# Side-chain replacements in a minibinder against an immunity 22 family protein

The target was an immunity 22 family protein from Flavobacterium.

Target sequence: MGKYDGPYFETDNNVVSIWLAKTEYKKIPEDYWVENYEGEDDEAWNQFSNDFGFGSYNTDLVESFYDNTNFSKISTNNLLKFLSFSKSFIDAAKEKAEKLLIKESSYAYLIYNFEYDPLTTGITENNLFTFLGAFKFDKNSDSVEYFFNV

Starting binder sequence: MVVNVYMKKRALEKYLKALKEHVKGEVEVDVEVYDLINNEVVGVEHDFKEDTPEANEQNIDILVKTVSEVFGVPESEVRAELLEALS

The two are predicted to dock like this:
């Protein structure tokens, strides 16, 4: 019985990998995040990690956010503001989103201490998510405390 | 005028208390609070009932004072952020 033998993106460096939803939040299947063991690996996968070409990952290092008052889409900057340590990465993430022309999204999915590399997997997006990038973060920085939405 | 203020859930009690003090008799507003699924952030919806230019100036002042008091941000900065969101 074999274990998953790569690629691996976990890192001790303070890097966060960020994916943004391409669809409305409610169109993400409920079981997209459900772990299963149908392969020969003894680690749990979910459909997300399978779609992006990696195995199990530490879900304790996951943070996600969506706007419950508008389940469709909000600006990418507003979506990312409340995430942990966002003051240290928000400018870089905003710049990357502008280069990729991603002005808004409904859902952000983050894995901390994880440096996803689409050159290794050949996968930058699927029908539900686009990989925004991997960004350095500072564990000592704070998130934004409030914002207005009209 | 409808304005949402999103904030960390830990700030909600202080926010609502400050809001009530600043609203007291000044403006007519219905307030609704939404829990977000990640359980760390809430949205506070303010439905200010009068939308004349004079009333909206008062509505903006109430929000600016409340947010400034709760989060310790200068009123001028809060006002700029709110006016940007309204534009």
């Amino acid at each position: 019985m074999g274990k998953y033998d790569g690629p691996y993106f976990e890192t001790d460096n303070n890097v966060v990998s960020i994916w943004l939803a391409k669809t409305e939040y409610k169109k993400i299947p409920e079981d997209y995040w459900v772990e299963n063991y149908e392969g020969e690996d003894d680690e749990a996968w979910n459909q997300f990690s399978n779609d992006f070409g990696f195995g199990s990952y530490n879900t304790d290092l996951v943070e996600s956010f969506y706007d419950n008052t508008n389940f469709s889409k909000i600006s990418t900057n507003n979506l990312l503001k409340f995430l942990s340590f966002s003051k240290s990465f928000i400018d870089a993430a905003k710049e990357k989103a502008e280069k990729l022309l991603i002005k808004e999204s409904s859902y952000a999915y983050l894995i901390y201490n994880f440096e996803y590399d689409p050159l290794t997997t050949g996968i930058t997006e699927n029908n539900l998510f686009t990989f925004l990038g991997a960004f350095k973060f500072d564990k000592n920085s704070d998130s934004v405390e409030y914002f207005f939405n009209v | 005028m409808v304005v949402n203020v999103y904030m960390k859930k830990r700030a909600l009690e202080k926010y609502l208390k400050a809001l009530k003090e600043h609203v007291k008799g000044e403006v007519e507003v219905d307030v609704e609070v939404y829990d977000l699924i990640n359980n760390e952030v809430v949205g506070v919806e303010h439905d200010f009932k009068e939308d004349t230019p004079e009333a909206n100036e008062q509505n903006i002042d109430i929000l600016v004072k409340t947010v400034s008091e709760v989060f310790g941000v200068p009123e001028s900065e809060v006002r700029a952020e709110l006016l940007e969101a309204l534009s």

All structures and binding effects described here were computed, and none came from measurements.

Step 1. Should the binder carry Tyr6→Gly, Glu81→Asp and Leu82→Asn, the prediction ran, its affinity would fall. Binder Tyr6 had hydrogen-bonded to target Asp67, Thr69 and Asn149 and lain against Phe82 and Phe147, while binder Glu81 and Leu82 had covered target Phe148. The variant had no reliable modelled placement. Losing the ring and making position 82 polar could both have hurt, and the starting design remained the current lead.

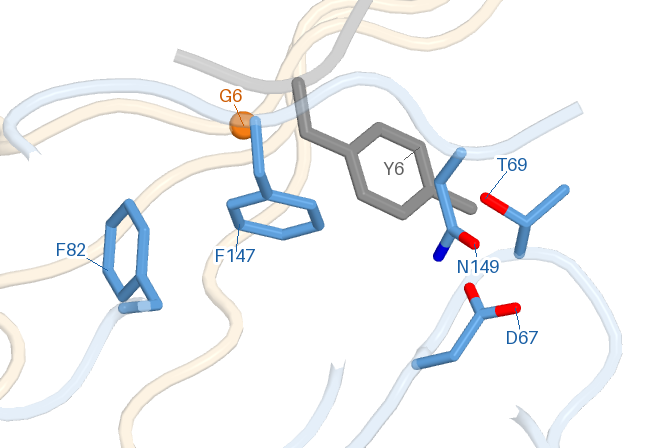
Tyr6→Gly, with the old side chain in gray, the replacement in orange, and target Asp67, Thr69, Phe82, Phe147 and Asn149 in blue. Dashes in these pictures mark polar contacts in a single prediction; only those that persist from model to model count as bonds in the text.

Step 2. The predicted outcome of Lys8→Leu, Lys20→Ser and Ile37→Glu was a large loss of binding. Binder Lys8 had hydrogen-bonded to target Ser143, binder Ile37 had rested on target Tyr66, and binder Lys20 had made no lasting contact. No dependable complex emerged to show which replacement mattered, and none was kept.

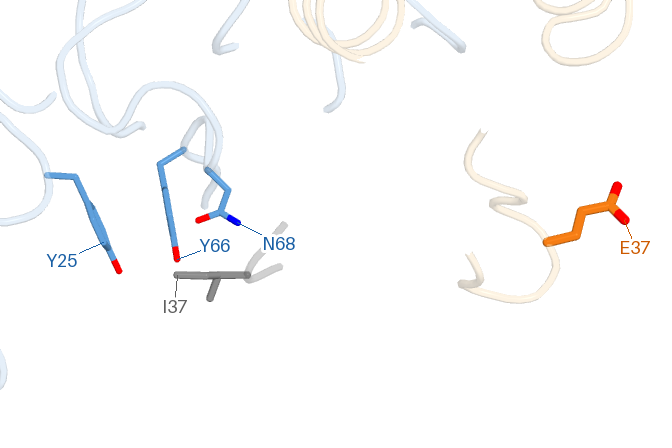
Ile37→Glu, overlaid on the earlier pose, near target Tyr25, Tyr66 and Asn68.

Step 3. With Asn38→Asp, Leu82→Pro and Leu86→Arg, predicted binding weakened. The two leucines, in the binder's third helix, had met target Phe148 and Val150, respectively. The new contacts were uncertain, but proline may have distorted the helix, and charged arginine was probably a poor partner for valine. The current lead stood.

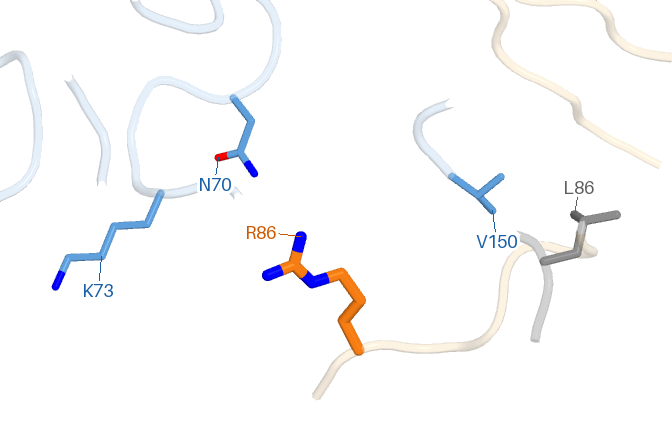
Leu86→Arg, overlaid on the earlier pose, near target Asn70, Lys73 and Val150.

Step 4. Were the binder to carry Tyr34→Val, Ile37→Val and Leu82→Ile, its affinity was expected to hold about steady. The new side chains kept their respective target partners, Thr69, Tyr66 and Phe148, although binder Tyr6 lost its hydrogen bonds to target Asp67 and Asn149. These sites seemed to tolerate other nonpolar shapes, but the replacements were not adopted.

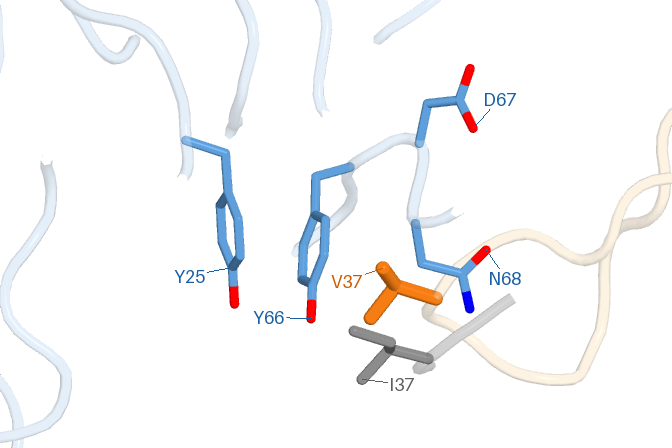
Ile37→Val beside target Tyr25, Tyr66, Asp67 and Asn68.

Step 5. The computed outcome of Ile37→Glu, Asn38→Gln and Phe71→Leu was a loss of binding. In the binder's loop, Ile37 had touched target Tyr66 and Asn38 had only grazed target Ser64 and Phe65. Phe71, in the binder's second helix, had leaned on target Glu145 and Tyr146. The variant could not be placed reliably, leaving the cause open, and it was dropped.

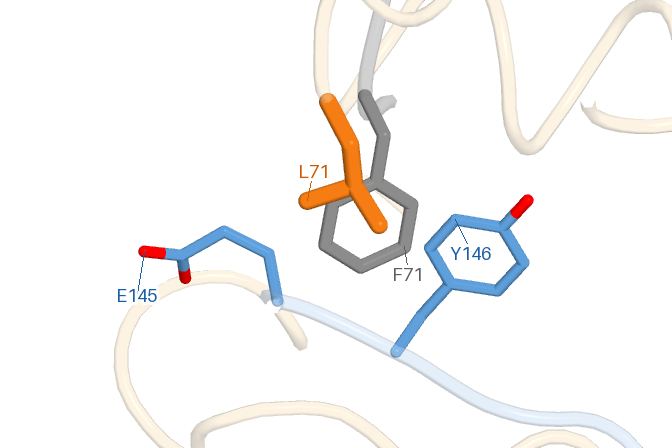
Phe71→Leu beside target Glu145 and Tyr146.

Step 6. With Ile37→Glu, Asn38→Ser and Gly43→Ala, predicted binding improved greatly. Binder Glu37 hydrogen-bonded to target Asn68 and, through its backbone, to target Tyr66. Binder Ser38 nestled against that tyrosine and bonded to its backbone, while binder Ala43 had no steady target partner. Closer polar pairing along the loop plausibly outweighed the hydrogen bonds lost from the binder's first strand. Glu37 had also appeared in two losing variants, so any benefit apparently depended on its company. This design became the current lead.

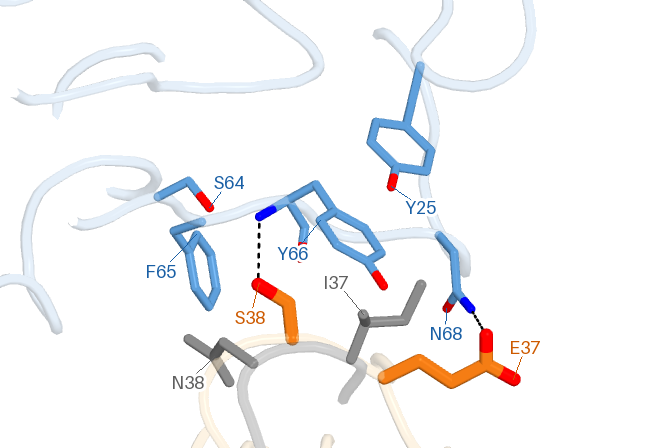
Ile37→Glu and Asn38→Ser among target Ser64, Phe65, Tyr66 and Asn68.

Step 7. Should the binder take on Asn4→Ser, Ser38→Thr and Leu82→Ile, its affinity was predicted to fall. Binder Ser4 kept the backbone pairing with target Asn149 but no longer fitted against it, and binder Ile82 still met target Phe148. Binder Thr38 touched target Phe65, and the loop's hydrogen bonds to target Tyr66 disappeared, perhaps because the extra methyl group changed its fit. Nothing was carried forward.

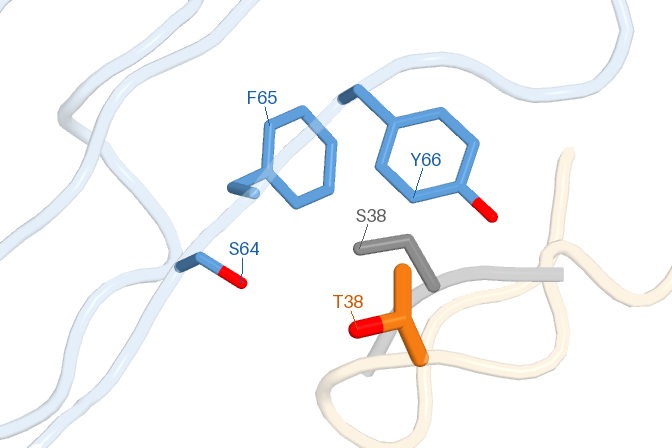
Ser38→Thr beside target Ser64, Phe65 and Tyr66.

Step 8. The modelled outcome of Lys8→Glu, Asp35→Tyr and Phe71→Pro was a steep loss of binding. Binder Lys8 and Asp35 had only skimmed the target, whereas binder Phe71 had lain against target Glu145 and Tyr146. No trustworthy pose resulted, but proline could have disturbed the second helix, and binder Glu8 could have repelled target Glu145. The current lead was retained.

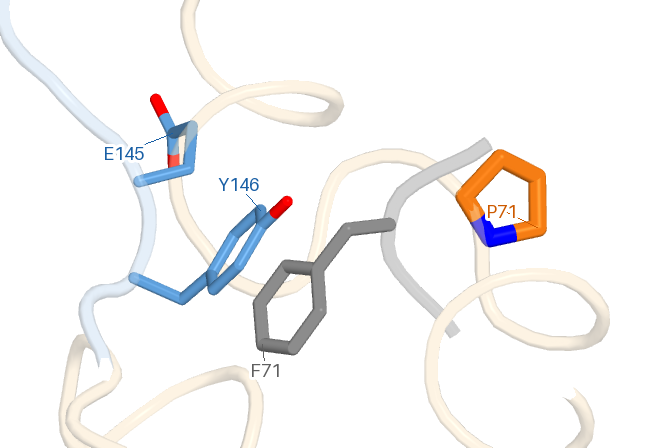
Phe71→Pro, overlaid on the earlier pose, near target Glu145 and Tyr146.

Step 9. With Asn39→Lys, Val67→Phe and Val78→Ser, computed binding weakened sharply. Binder Asn39 had hydrogen-bonded to the backbone of target Ser64, and both binder valines had touched target Phe148. The new arrangement was unresolved, though enlarging one valine and making the other polar may have spoiled the nonpolar seat for that ring. The variant was set aside.

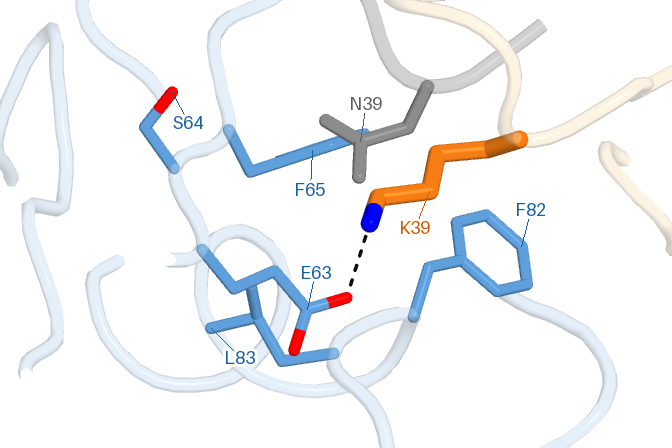
Asn39→Lys near target Glu63, Ser64, Phe65 and Phe82.

Step 10. Were the binder to carry Asn4→Ser, Arg10→His and Ser38→Asn, its affinity was expected to fall a long way. Binder Ser4 again kept only its backbone pairing. Binder His10, shorter than arginine and mostly uncharged, lost the salt bridge to target Glu145, and binder Asn38 lost hold of target Tyr66. Loosening several separate attachments probably added up, and the current lead stayed.

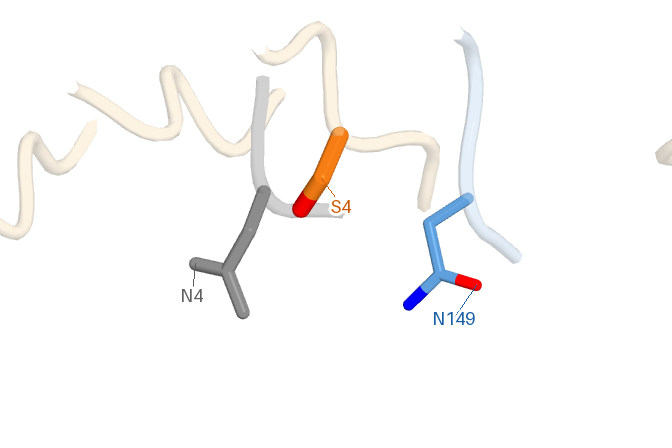
Asn4→Ser beside target Asn149.

Step 11. The predicted outcome of Lys8→Trp, Leu36→Trp and Phe71→Met was a large loss of binding. Binder Trp8 lay against target Phe82 and Glu145, binder Trp36 newly reached target Phe82 and Phe147, and binder Met71 kept only target Tyr146. Meanwhile, hydrogen bonds vanished from binder Tyr6 to target Asp67 and from binder Glu37 to target Tyr66 and Asn68. The added bulk seemingly bought surface contact at the expense of polar pairing, and the replacements were discarded.

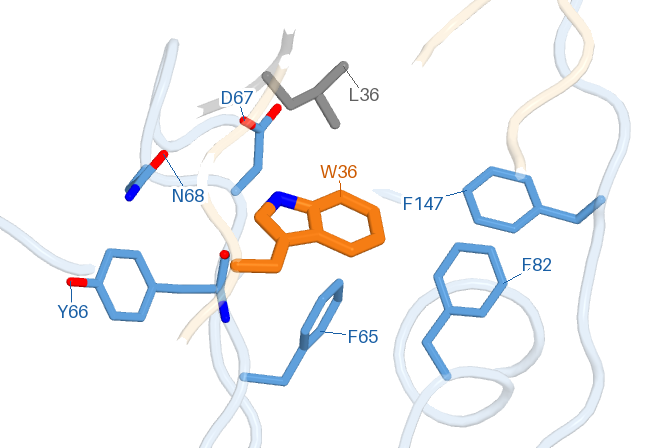
Leu36→Trp, with the old binder overlaid on the new pose, among target Phe65, Asp67, Phe82 and Phe147.

Step 12. With Leu36→Phe, Glu37→Lys and Phe71→Leu, modelled binding weakened greatly. Binder Leu36 had sat against target Phe65 and Asp67, next to the hydrogen bonds made by binder Glu37. A larger ring and a reversed charge may have upset this loop, although no reliable complex was available to show it. The current lead was unchanged.

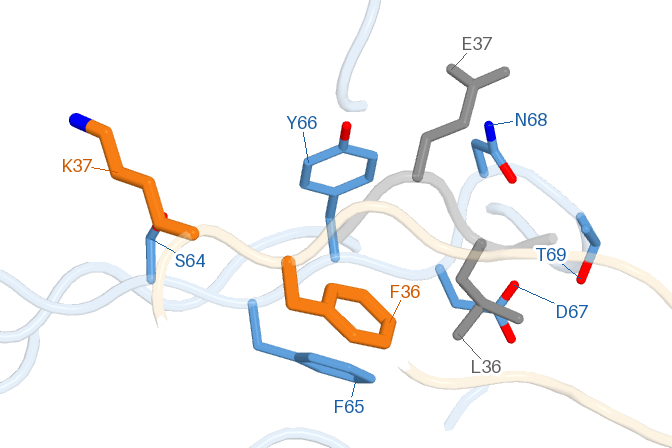
Leu36→Phe and Glu37→Lys, overlaid on the earlier pose, near target Phe65, Tyr66, Asp67 and Asn68.

Step 13. Should the binder carry Leu36→Val, Glu45→Asn and Leu82→Ile, the prediction ran, its affinity would rise. Binder Val36 kept target Phe65 and Asp67 and added Thr69, binder Ile82 stayed on target Phe148, and binder Asn45 made no lasting contact. Binder Asn4 regained a hydrogen bond to the backbone of target Asn149, while binder Glu37 lost its bond to target Tyr66. Compact valine may have seated the loop better, but its effect was not isolated. All three replacements entered the current lead.

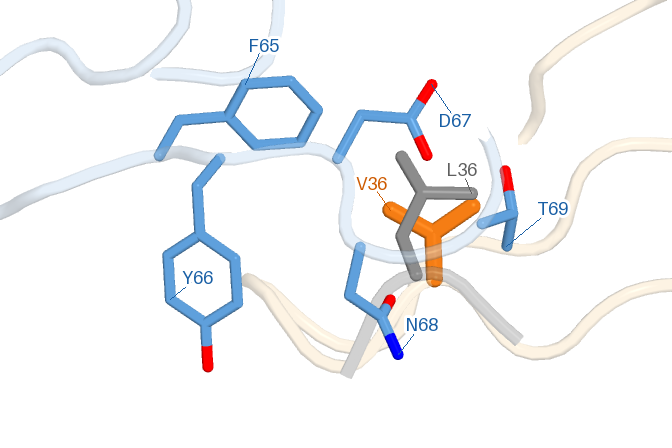
Leu36→Val beside target Phe65, Asp67 and Thr69.

Step 14. The computed outcome of Val36→Ile, Ser38→Phe and Asn39→Leu was a heavy loss of binding. Binder Ser38 had been hydrogen-bonding to the target backbone at Ser64 and Tyr66, while binder Val36 and Asn39 touched target Phe65. The variant's placement was uncertain, but phenylalanine, bulky and lacking a hydroxyl, was unlikely to fill serine's role. None of the three was kept.

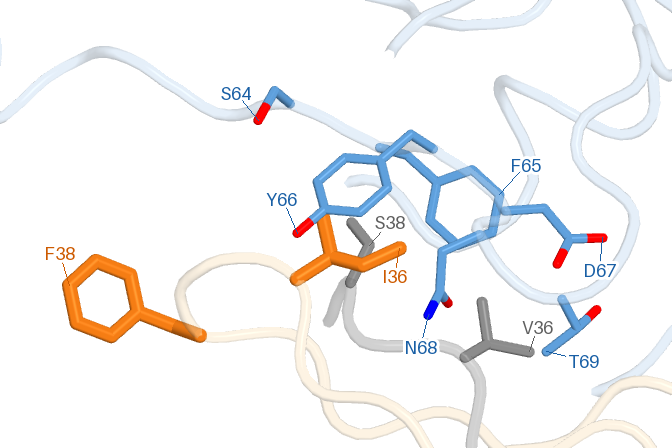
Val36→Ile and Ser38→Phe, overlaid on the earlier pose, along target Ser64 through Thr69.

Step 15. With Val2→Lys, Glu37→Gly and Ile82→Leu, predicted binding weakened severely. Contacts at binder positions 2 and 82 hardly changed. Binder Glu37 had rested on target Tyr66 and Asn68 and hydrogen-bonded to the latter, whereas flexible glycine merely brushed them. This seemed the likeliest cause, and a new salt bridge from binder Lys8 to target Glu145 did not make up the difference. The current lead stood.

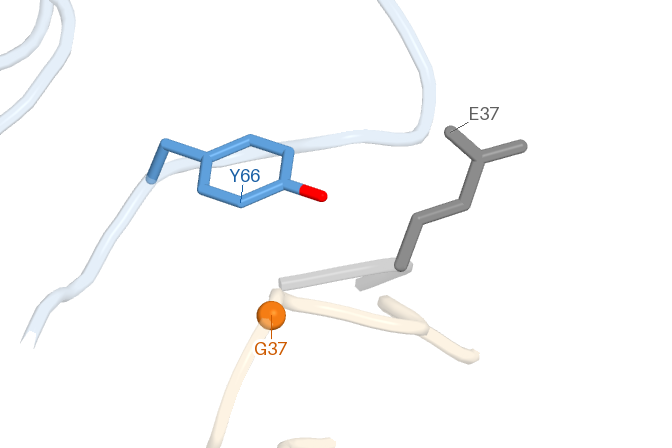
Glu37→Gly, with the old binder overlaid on the new pose, beside target Tyr66.

Step 16. Were the binder to carry Leu12→Glu, Leu19→Phe and Phe71→Leu, its affinity was expected to rise. Binder Leu71 kept target Tyr146 but left Glu145. Binder Lys8 settled against target Phe82, and binder Glu81 traded a hydrogen bond to target Tyr146 for a salt bridge to target Lys81. Positions 12 and 19, in the binder's first helix, had no steady target partners, and Leu71 had featured in two losing variants, so direct contacts did not readily explain the gain. This design became the current lead.

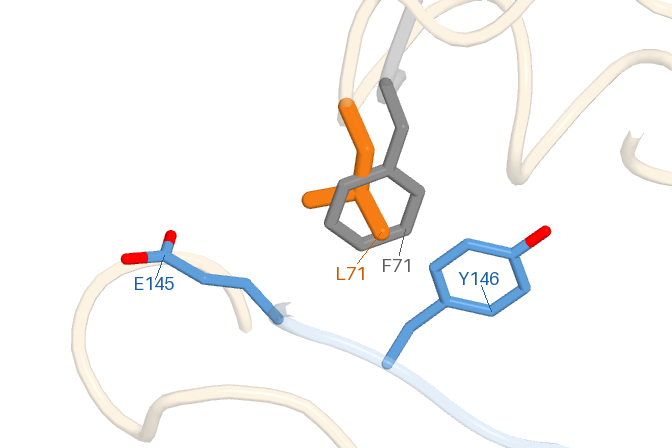
Phe71→Leu beside target Glu145 and Tyr146.

Step 17. The predicted outcome of Arg10→Lys, Lys14→Glu and Glu57→Ala was a large loss of binding. Of these binder residues, only Arg10 had steadily engaged the target, through its salt bridge to Glu145. No dependable pose emerged, but lysine may have bridged less well, or binder Glu14 may have repelled the target's acidic side chain. The variant was not adopted.

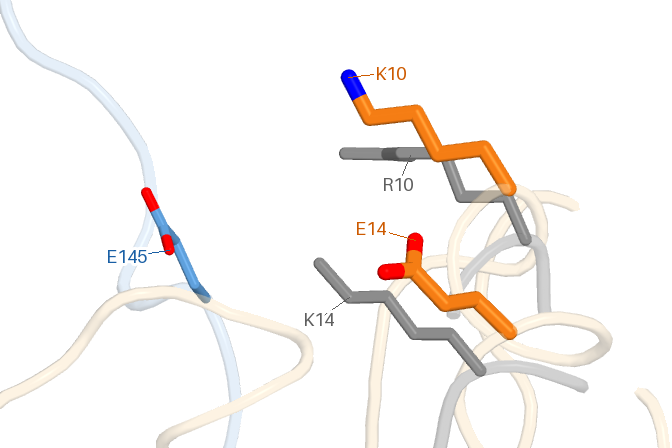
Arg10→Lys and Lys14→Glu near target Glu145.

The best design overall came from step 16 and was predicted to bind far better than the start. It carried Leu12→Glu, Leu19→Phe, Leu36→Val, Ile37→Glu, Asn38→Ser, Gly43→Ala, Glu45→Asn, Phe71→Leu and Leu82→Ile.

Final binder sequence: MVVNVYMKKRAEEKYLKAFKEHVKGEVEVDVEVYDVESNEVVAVNHDFKEDTPEANEQNIDILVKTVSEVLGVPESEVRAEILEALS

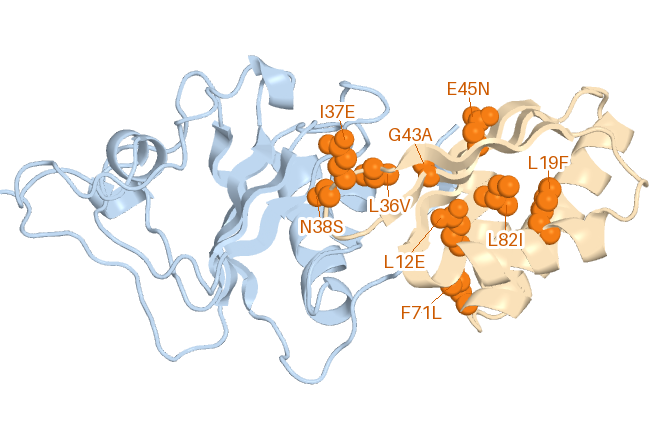
The whole final complex, with the target in pale blue, the binder in pale orange, and side chains that differ from the start as orange spheres.

Because replacements always came in groups, the preferences of single positions remained inferences. Along target residues 64 to 69, the predictions favored a binder loop with compact, nonpolar Val36, hydrogen-bonding Glu37 facing target Asn68, and small Ser38 reaching the backbone of target Tyr66. They also favored keeping binder Asn4 and Tyr6 paired with target Asn149 and Phe147, and binder Arg10 bridged to target Glu145. Target Tyr146, Phe148 and Val150 were best served by an aliphatic binder surface including Val67, Leu71, Val78, Ile82 and Leu86, with binder Glu81 meeting target Lys81. The predictions disfavored binders with aromatic residues at 36, anything larger than serine at 38, glycine at 6 or 37, lysine at 37, substitutes for Arg10, prolines in the contacting helices, or polar residues at 78, 82 or 86.